Engineer: The target is a Knr4/Smi1-like domain-containing protein from Bacillales, possibly one domain of it. Its site spans helices, strands and loops, with many acidic and several aromatic residues.

Target sequence: MKHDEIIIQAKRLVERINLKYPDFLGKTAKESDLAKLEKELKIKLSEWYIELYTTAPLIEAEFGIQEDEPDEEYDGVSYIEWGGVDDIIKESTKYEPGISVIKDGFVFLASCSHGSGDPIYVKLSSKQPKVFRIYNDDYSKNQLAEDLVSLFKNAII

Starting minibinder, 84 residues: MTTDELMAKAQREADELIERSKTVESDAEFRRLSRRFHQLIALYRAYGRQYPNQARVFYFFKALARELRYAYADMREEYREKKQ

Structure prediction before any mutation:
């Protein structure tokens, strides 16, 4: 997977969200915000991550993941809300599981409203950044998407 | 029910849950409130999506769900400290 494709699919997702929700617009981060994030978390951000957050307005955007098979009472869709820089810092420095998993390269990506409500993480420093739910009680991981590209392409709006 | 009535009801439910979350003393109560947080956060995000052309309603429910998310995170950390 190419890092360009991450950015392309993120921007297409923003277009799909904006079309359905004409009054909703996500936000981008400033480079200074990302520098603050690097300092607070004592990590180095990959170029694709910086480009994603500075050029695709996904921050505070909401979209669905088909996590479970639908049935009569439940469509199987988990809605996530993409976190901003302050959310990422807070989740990584104040709350589990973020505090514990940052050492392994997992960074808070989004909050989730379904199931246990455990947040969504991405593994940094990967050519194919995989997407996981990480449970705060035992730190087990459930992979929700093959990578960010598939997450964005399969998003439910 | 009107959207104003729905928002008022949601605000009351959220305020009550947040207040209850400040004094959790037992595992059973913690689990019960945790389930309630998950239910309301999901419900309010869903309400917001039902009103995409009414910006006031849309953003009200998104903000309320976000407030609940952080109140729940606070309850989890405070309860973890008490159990140490």
């Amino acid at each position: 997977m190419k890092h360009d494709e991450i950015i392309i699919q993120a921007k297409r997702l923003v277009e799909r969200i904006n079309l359905k929700y004409p009054d909703f617009l996500g936000k981008t981060a400033k480079e200074s915000d990302l520098a603050k994030l690097e300092k607070e978390l004592k990590i180095k951000l990959s170029e694709w991550y910086i480009e994603l957050y500075t050029t695709a307005p996904l921050i505070e955007a909401e979209f669905g993941i088909q996590e479970d098979e639908p049935d009569e009472e439940y469509d199987g869709v988990s809605y996530i809300e993409w976190g901003g820089v302050d959310d990422i810092i807070k989740e990584s420095t104040k709350y589990e599981p973020g505090i514990s998993v940052i050492k392994d390269g997992f960074v808070f990506l989004a909050s989730c409203s379904h199931g246990s409500g455990d947040p969504i993480y991405v593994k940094l420093s990967s050519k194919q950044p995989k997407v996981f739910r990480i449970y705060n009680d035992d730190y087990s991981k459930n992979q929700l998407a093959e990578d960010l590209v598939s997450l964005f392409k399969n998003a439910i709006i | 029910m009107t959207t104003d009535e729905l928002m008022a009801k949601a605000q009351r439910e959220a305020d009550e849950l947040i207040e209850r979350s400040k004094t959790v003393e037992s595992d059973a109560e913690f689990r019960r409130l945790s389930r309630r947080f998950h239910q309301l956060i999901a419900l309010y995000r869903a309400y917001g999506r039902q009103y995409p052309n009414q910006a006031r309603v849309f953003y009200f429910f998104k903000a309320l769900a976000r407030e609940l998310r952080y109140a729940y995170a606070d309850m989890r950390e405070e309860y973890r400290e008490k159990k140490q």

Analyst: Every structure and outcome here is a model prediction, so experiments might show something different.

Engineer: The first step is R66K with R80K. Binder Arg66 forms salt bridges with target Glu81 and Asp87, while binder Arg80 grazes target Glu96 and Asn136. What happens?

Analyst: The model finds binding about as likely, so the starting design remains the current lead. Lys66 keeps the bridge to target Asp87, suggesting that either positive side chain serves.

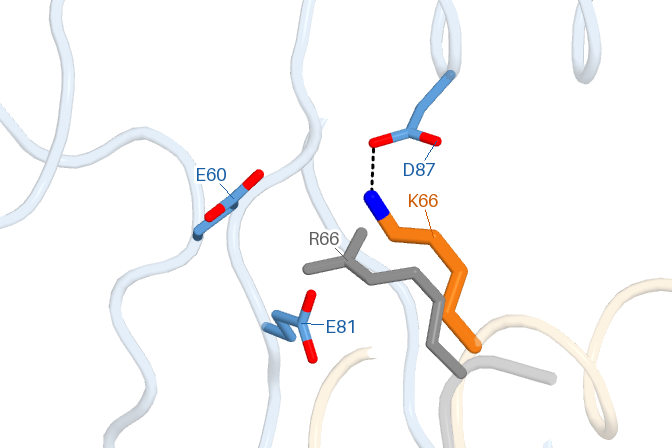
R66K near target Glu60, Glu81 and Asp87, with the old side chain gray, the new one orange and target residues blue. Each close-up shows one of several predicted models, with close polar atoms joined by dashes; the discussion ignores those that don't recur across predictions.

Engineer: What about F58M, in helix 3, where the phenylalanine rests against target Phe24?

Analyst: This variant is more likely to bind, by the model, and becomes the current lead. Met58 also lies against Phe24, while binder Asp74 loses its salt bridge to target Lys94. A flexible chain may fit better, though the contacts don't explain the gain.

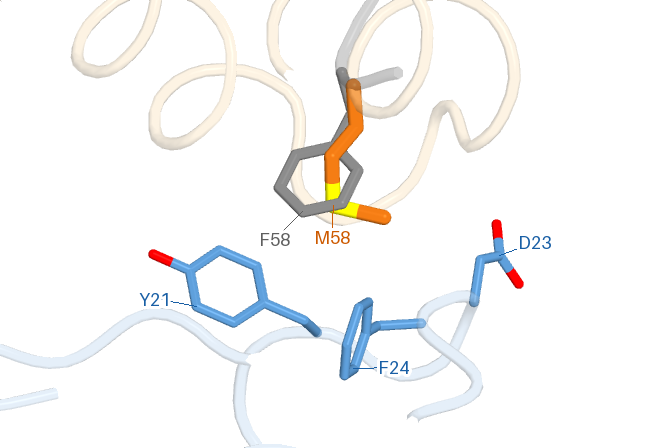
F58M beside target Tyr21, Asp23 and Phe24.

Engineer: Next come Q54G and A73T. Gln54, in a binder loop, brushes target Asp23, and Ala73 in helix 3 sits against target Tyr95.

Analyst: Predicted binding becomes far less likely, and the binder has no reliable placement. Glycine may loosen the loop, or beta-branched threonine may suit the helix poorly, but their effects can't be separated.

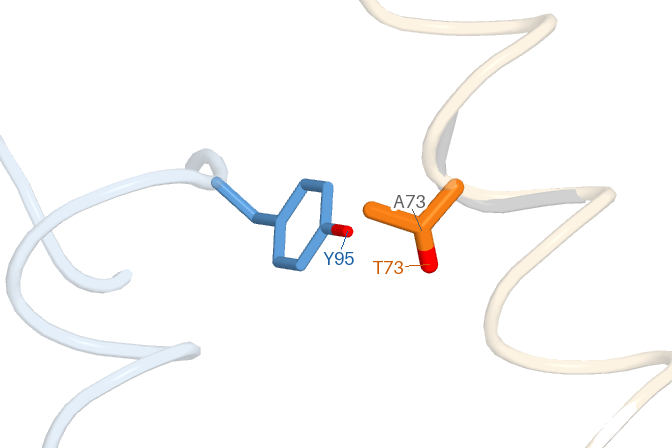
A73T by target Tyr95, with the variant laid onto the earlier design's pose.

Engineer: And R49E with Q54D? Arg49, in binder helix 2, lies against target Tyr79 and Glu62, forming a salt bridge with the latter. Binder Gln54 skims target Asp23.

Analyst: The model rates this pair far less likely to bind and cannot settle on a pose. Both new carboxylates are plausibly repelled by the acidic surface.

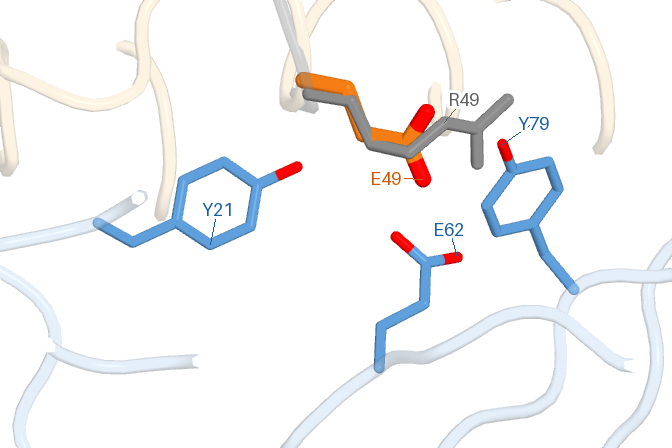
R49E overlaid on the earlier pose, with target Tyr21, Glu62 and Tyr79.

Engineer: How does R49V fare alone, replacing that same partner of target Glu62 and Tyr79?

Analyst: It is far less likely to bind in the prediction, with no dependable pose. Valine adds no negative charge, so losing arginine's reach and positive charge may be damaging enough.

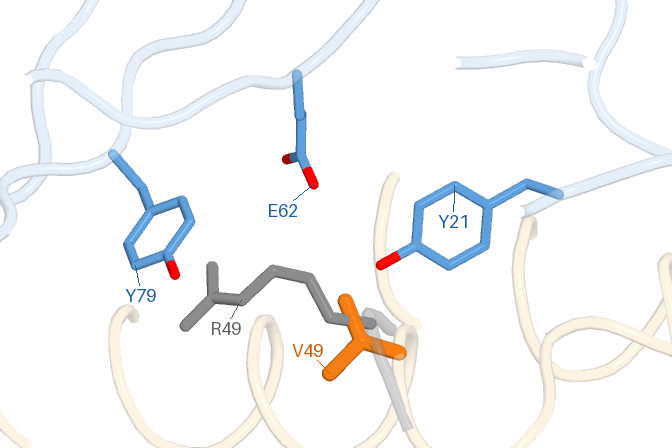
R49V with target Tyr21, Glu62 and Tyr79.

Engineer: Then R49A with Q54R, removing the arginine by target Glu62 and placing one in the loop near target Asp23?

Analyst: By the model, binding is far less likely and the placement uncertain. Net charge is preserved, which suggests that the arginine's location matters.

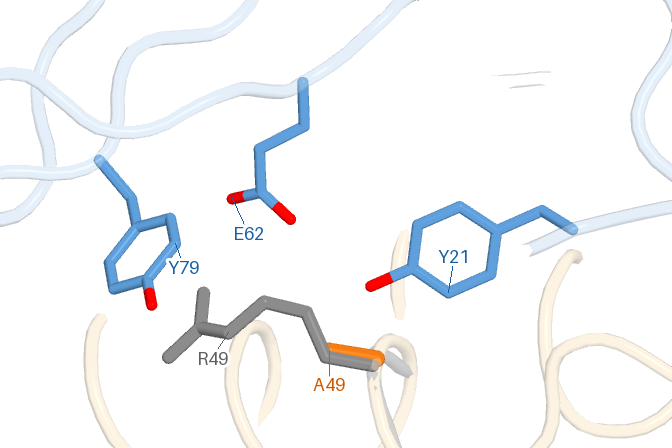
R49A superimposed on the earlier pose, near target Tyr21, Glu62 and Tyr79.

Engineer: Take R49Q with Y70R. Binder Arg49 pairs with target Glu62, while Tyr70 in helix 3 hydrogen-bonds to target Asp87 and leans on target Lys90 and Tyr95.

Analyst: The computed chance of binding is far lower, and no convincing pose emerges. Glutamine cannot form a salt bridge, and Arg70 might repel target Lys90. Either could contribute.

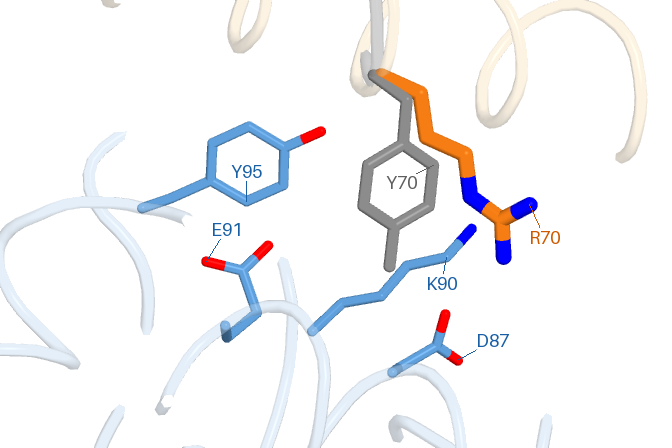
Y70R laid onto the earlier pose, among target Asp87, Lys90, Glu91 and Tyr95.

Engineer: What of Q54K with R80Y? Binder Gln54 just reaches target Asp23, and Arg80 in helix 3 rests on target Glu96.

Analyst: That design is far less likely to bind, the model says, so the current lead still carries only F58M. Neither new residue holds a consistent target contact. Losing a positive charge near Glu96 may matter, but the contacts hardly explain so large a drop.

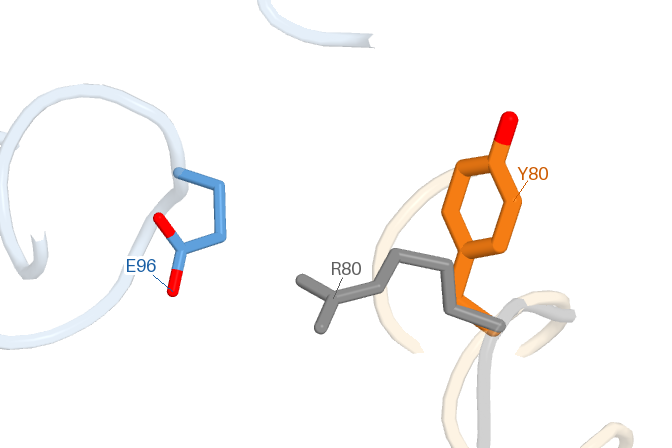
R80Y next to target Glu96.

Engineer: The next step is H38S with A73L. His38 in helix 2 touches target Ser116 and hydrogen-bonds to its backbone, and binder Ala73 meets target Tyr95.

Analyst: Binding is far more likely by the model, making this the current lead. Ser38 bonds to the backbone of target Gly115, and Leu73 lies against Tyr95. Binder Tyr70 gains a hydrogen bond to target Glu91, and binder Arg76 engages target Glu96 and Asn136, although binder Arg45 loses a bridge to target Glu62. Leucine may cover the aromatic ring more fully, but neither substitution can take the credit alone.

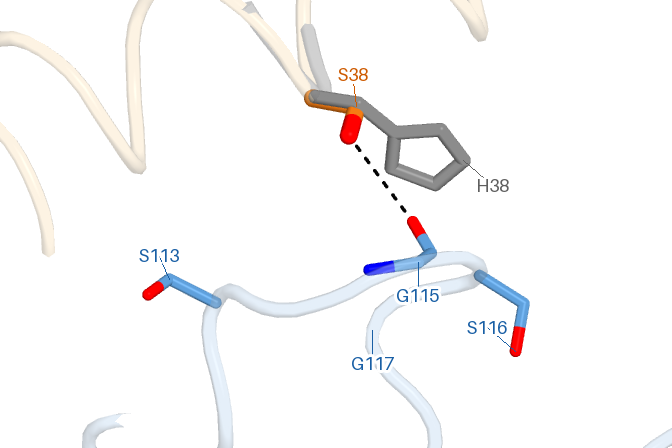
H38S beside target Ser113, Gly115, Ser116 and Gly117.

Engineer: On that background, what does R49G do? Binder Arg49 now contacts target Tyr21, Glu62 and Tyr79.

Analyst: It makes predicted binding less likely. Gly49 only grazes Tyr21, and binder Ala55 loses its contact with target Asp23. Binder Lys62 picks up a salt bridge to Glu62, apparently without making up for the arginine.

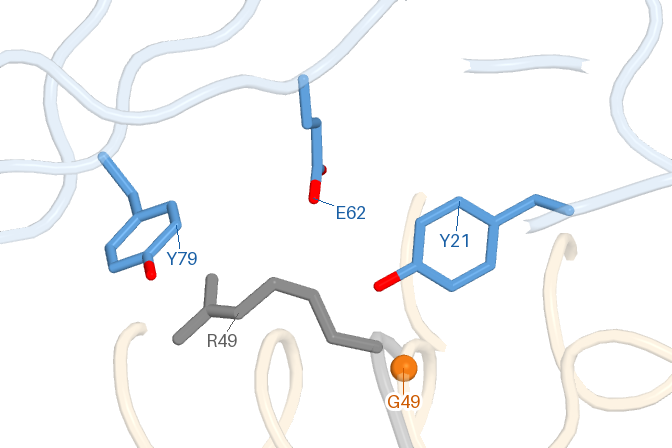
R49G near target Tyr21, Glu62 and Tyr79.

Engineer: And R49I with D74E? Binder Arg49 has those same partners, and Asp74 in helix 3 hydrogen-bonds to target Tyr95.

Analyst: The model considers it less likely to bind. Glu74 keeps the bond and adds packing against Tyr95, but Ile49 scarcely reaches target Glu62. Binder Lys62 and Ala55 respond as they do with glycine, pointing to position 49 as the probable cause.

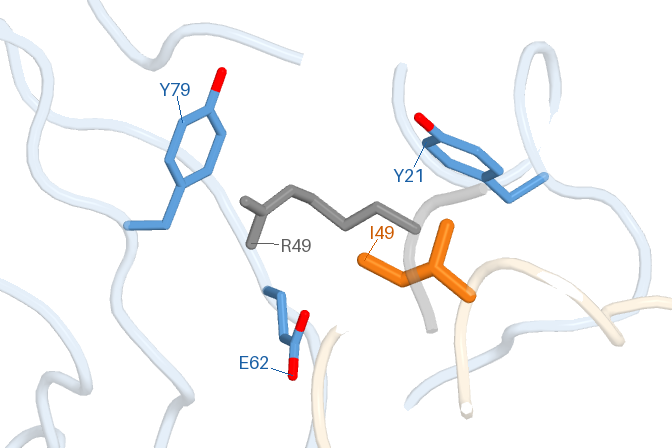
R49I alongside target Tyr21, Glu62 and Tyr79.

Engineer: Now R45K with Y59F. Arg45 in helix 2 touches target Glu62 and Ser113 and hydrogen-bonds to target Ser111. Tyr59 in helix 3 rests on target Phe24 and bonds to the backbone of target Leu25.

Analyst: The modelled likelihood of binding is about level, so the current lead stays. Lys45 bridges to target Glu81, while Phe59 merely brushes target Asp23. The new salt bridge may offset the lost contacts.

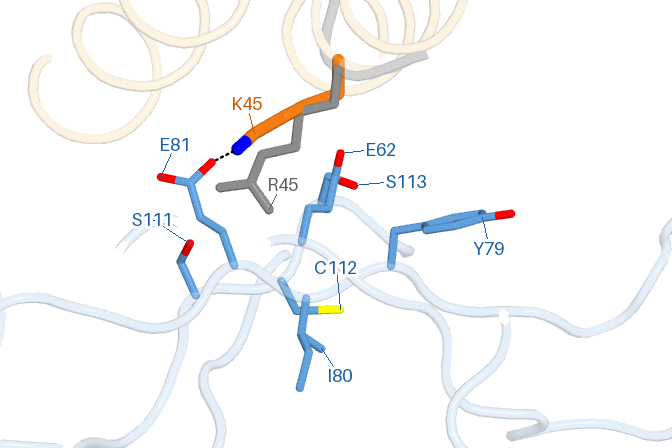
R45K among target residues including Glu62, Glu81, Ser111 and Ser113.

Engineer: What happens with L73D and R80E, both in binder helix 3? Leu73 lies against target Tyr95, while Arg80 rests on target Glu96 and hydrogen-bonds to target Asn136.

Analyst: The pair leaves the design far less likely to bind, by the model, with no trustworthy pose. Aspartate probably makes a poor partner for the aromatic ring, and Glu80 may repel target Glu96, but the two effects can't be told apart.

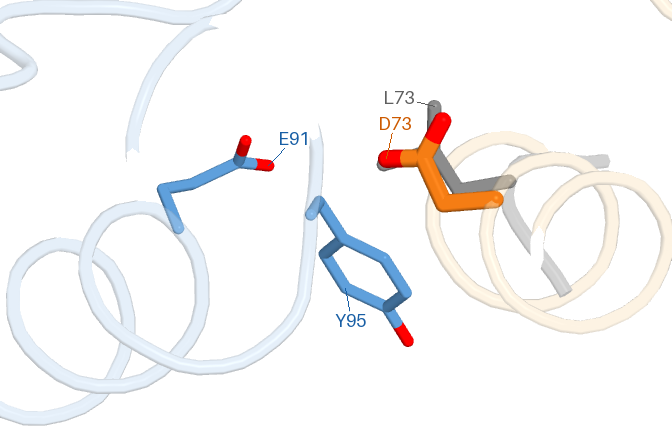
L73D near target Glu91 and Tyr95.

Engineer: What about R45M with Q54N? Binder Arg45 contacts target Glu62, Ser111 and Ser113, and Gln54 in the binder's loop grazes target Asp23.

Analyst: It is about as likely to bind, by the model, and isn't kept. Met45 lies against target Glu62, and Asn54 still skims Asp23. A long side chain seems sufficient at 45, even without charge.

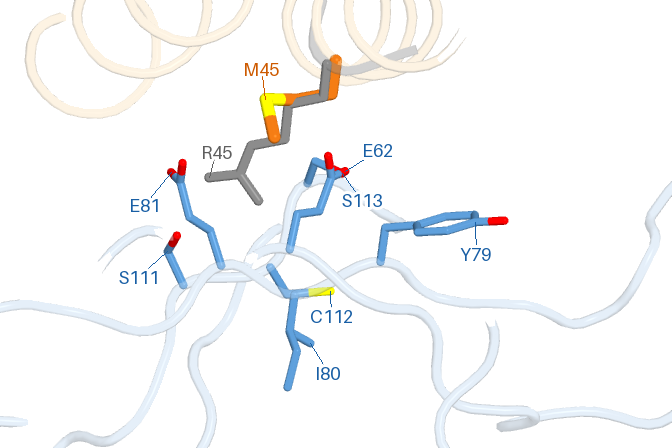
R45M with target residues including Glu62, Tyr79 and Ser111.

Engineer: R31D changes a helix 2 arginine that has no lasting target contact. What follows?

Analyst: The predicted chance of binding is essentially unchanged, and the current lead stands. Asp31 has no stable contact either, so it is probably too distant for its charge to matter.

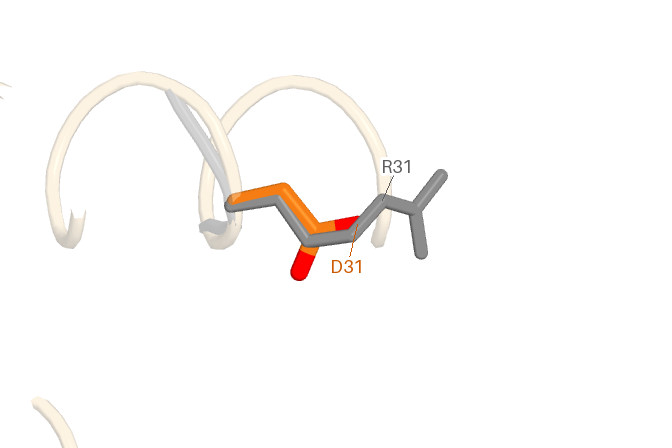
R31D, with no target residue close enough to be drawn.

Engineer: And E77H? Glu77 in helix 3 sits against target Tyr95 and hydrogen-bonds to the backbone of target Glu96.

Analyst: Binding stays about as likely in the model, so Glu77 remains. His77 only grazes target Lys94, and binder Ala55 loses its packing against target Asp23. The glutamate's contacts appear dispensable.

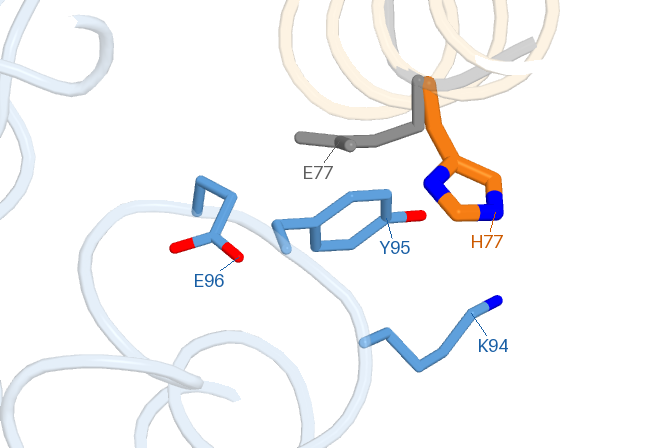
E77H by target Lys94, Tyr95 and Glu96.

Engineer: How about P52G with E81R? Pro52, in the binder's loop, rests on target Tyr21. The binder's own Glu81, in helix 3, has no regular target partner.

Analyst: Together they make binding more likely, by the model, and both are kept. Gly52 hardly meets Tyr21, and Arg81 finds no consistent partner, so the contacts don't explain the gain. A more adaptable loop or long-range attraction to the acidic target might contribute.

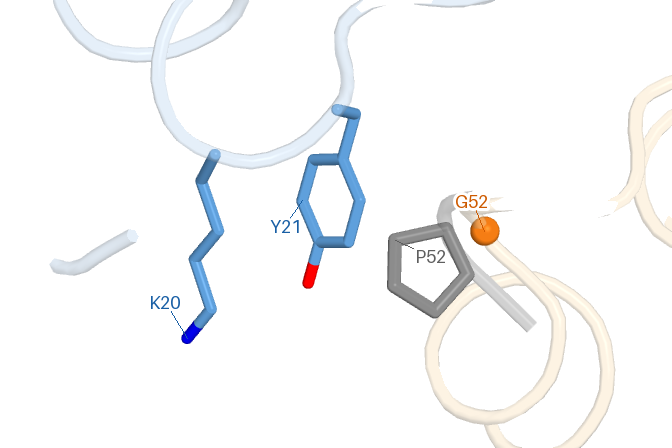
P52G near target Lys20 and Tyr21.

Engineer: Which design comes out best overall?

Analyst: The one carrying H38S, P52G, F58M, A73L and E81R, which the model finds far more likely to bind than the start.

Its sequence: MTTDELMAKAQREADELIERSKTVESDAEFRRLSRRFSQLIALYRAYGRQYGNQARVMYFFKALARELRYAYLDMREEYRRKKQ

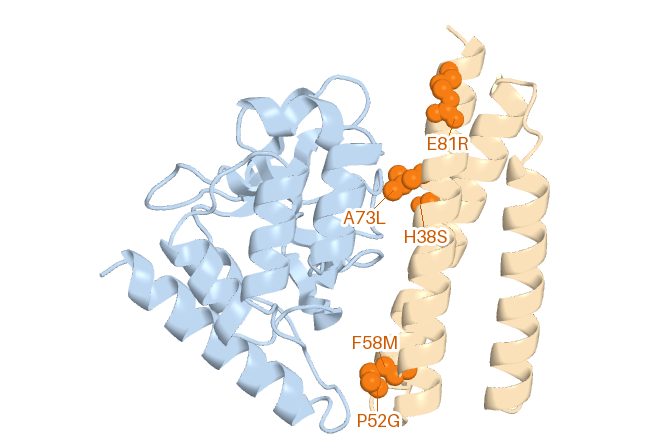
The whole final complex, with the target pale blue, the binder pale orange and side chains that differ from the start as orange spheres.

Engineer: So what does this target want from a binder?

Analyst: The predictions favor well-placed positive charges flanked by nonpolar packing. The clearest preference is for binder Arg49, reaching target Glu62 and Tyr79. Binder Lys62, Arg66 and Arg69 pair with target Glu81, Asp87 and Glu91 respectively, and lysine also serves at 66. Methionine at 58 is favored against target Phe24, while binder Tyr70 and Leu73 cover target Tyr95. Leu73 is supported only together with Ser38, and Gly52 only together with Arg81. Binder positions 31, 45, 59 and 77 tolerate the changes tried.

Above all, the predictions argue against replacing Arg49. Threonine or aspartate at 73, arginine at 70, and tyrosine or glutamate at 80 also look best avoided, though that evidence comes only from paired substitutions.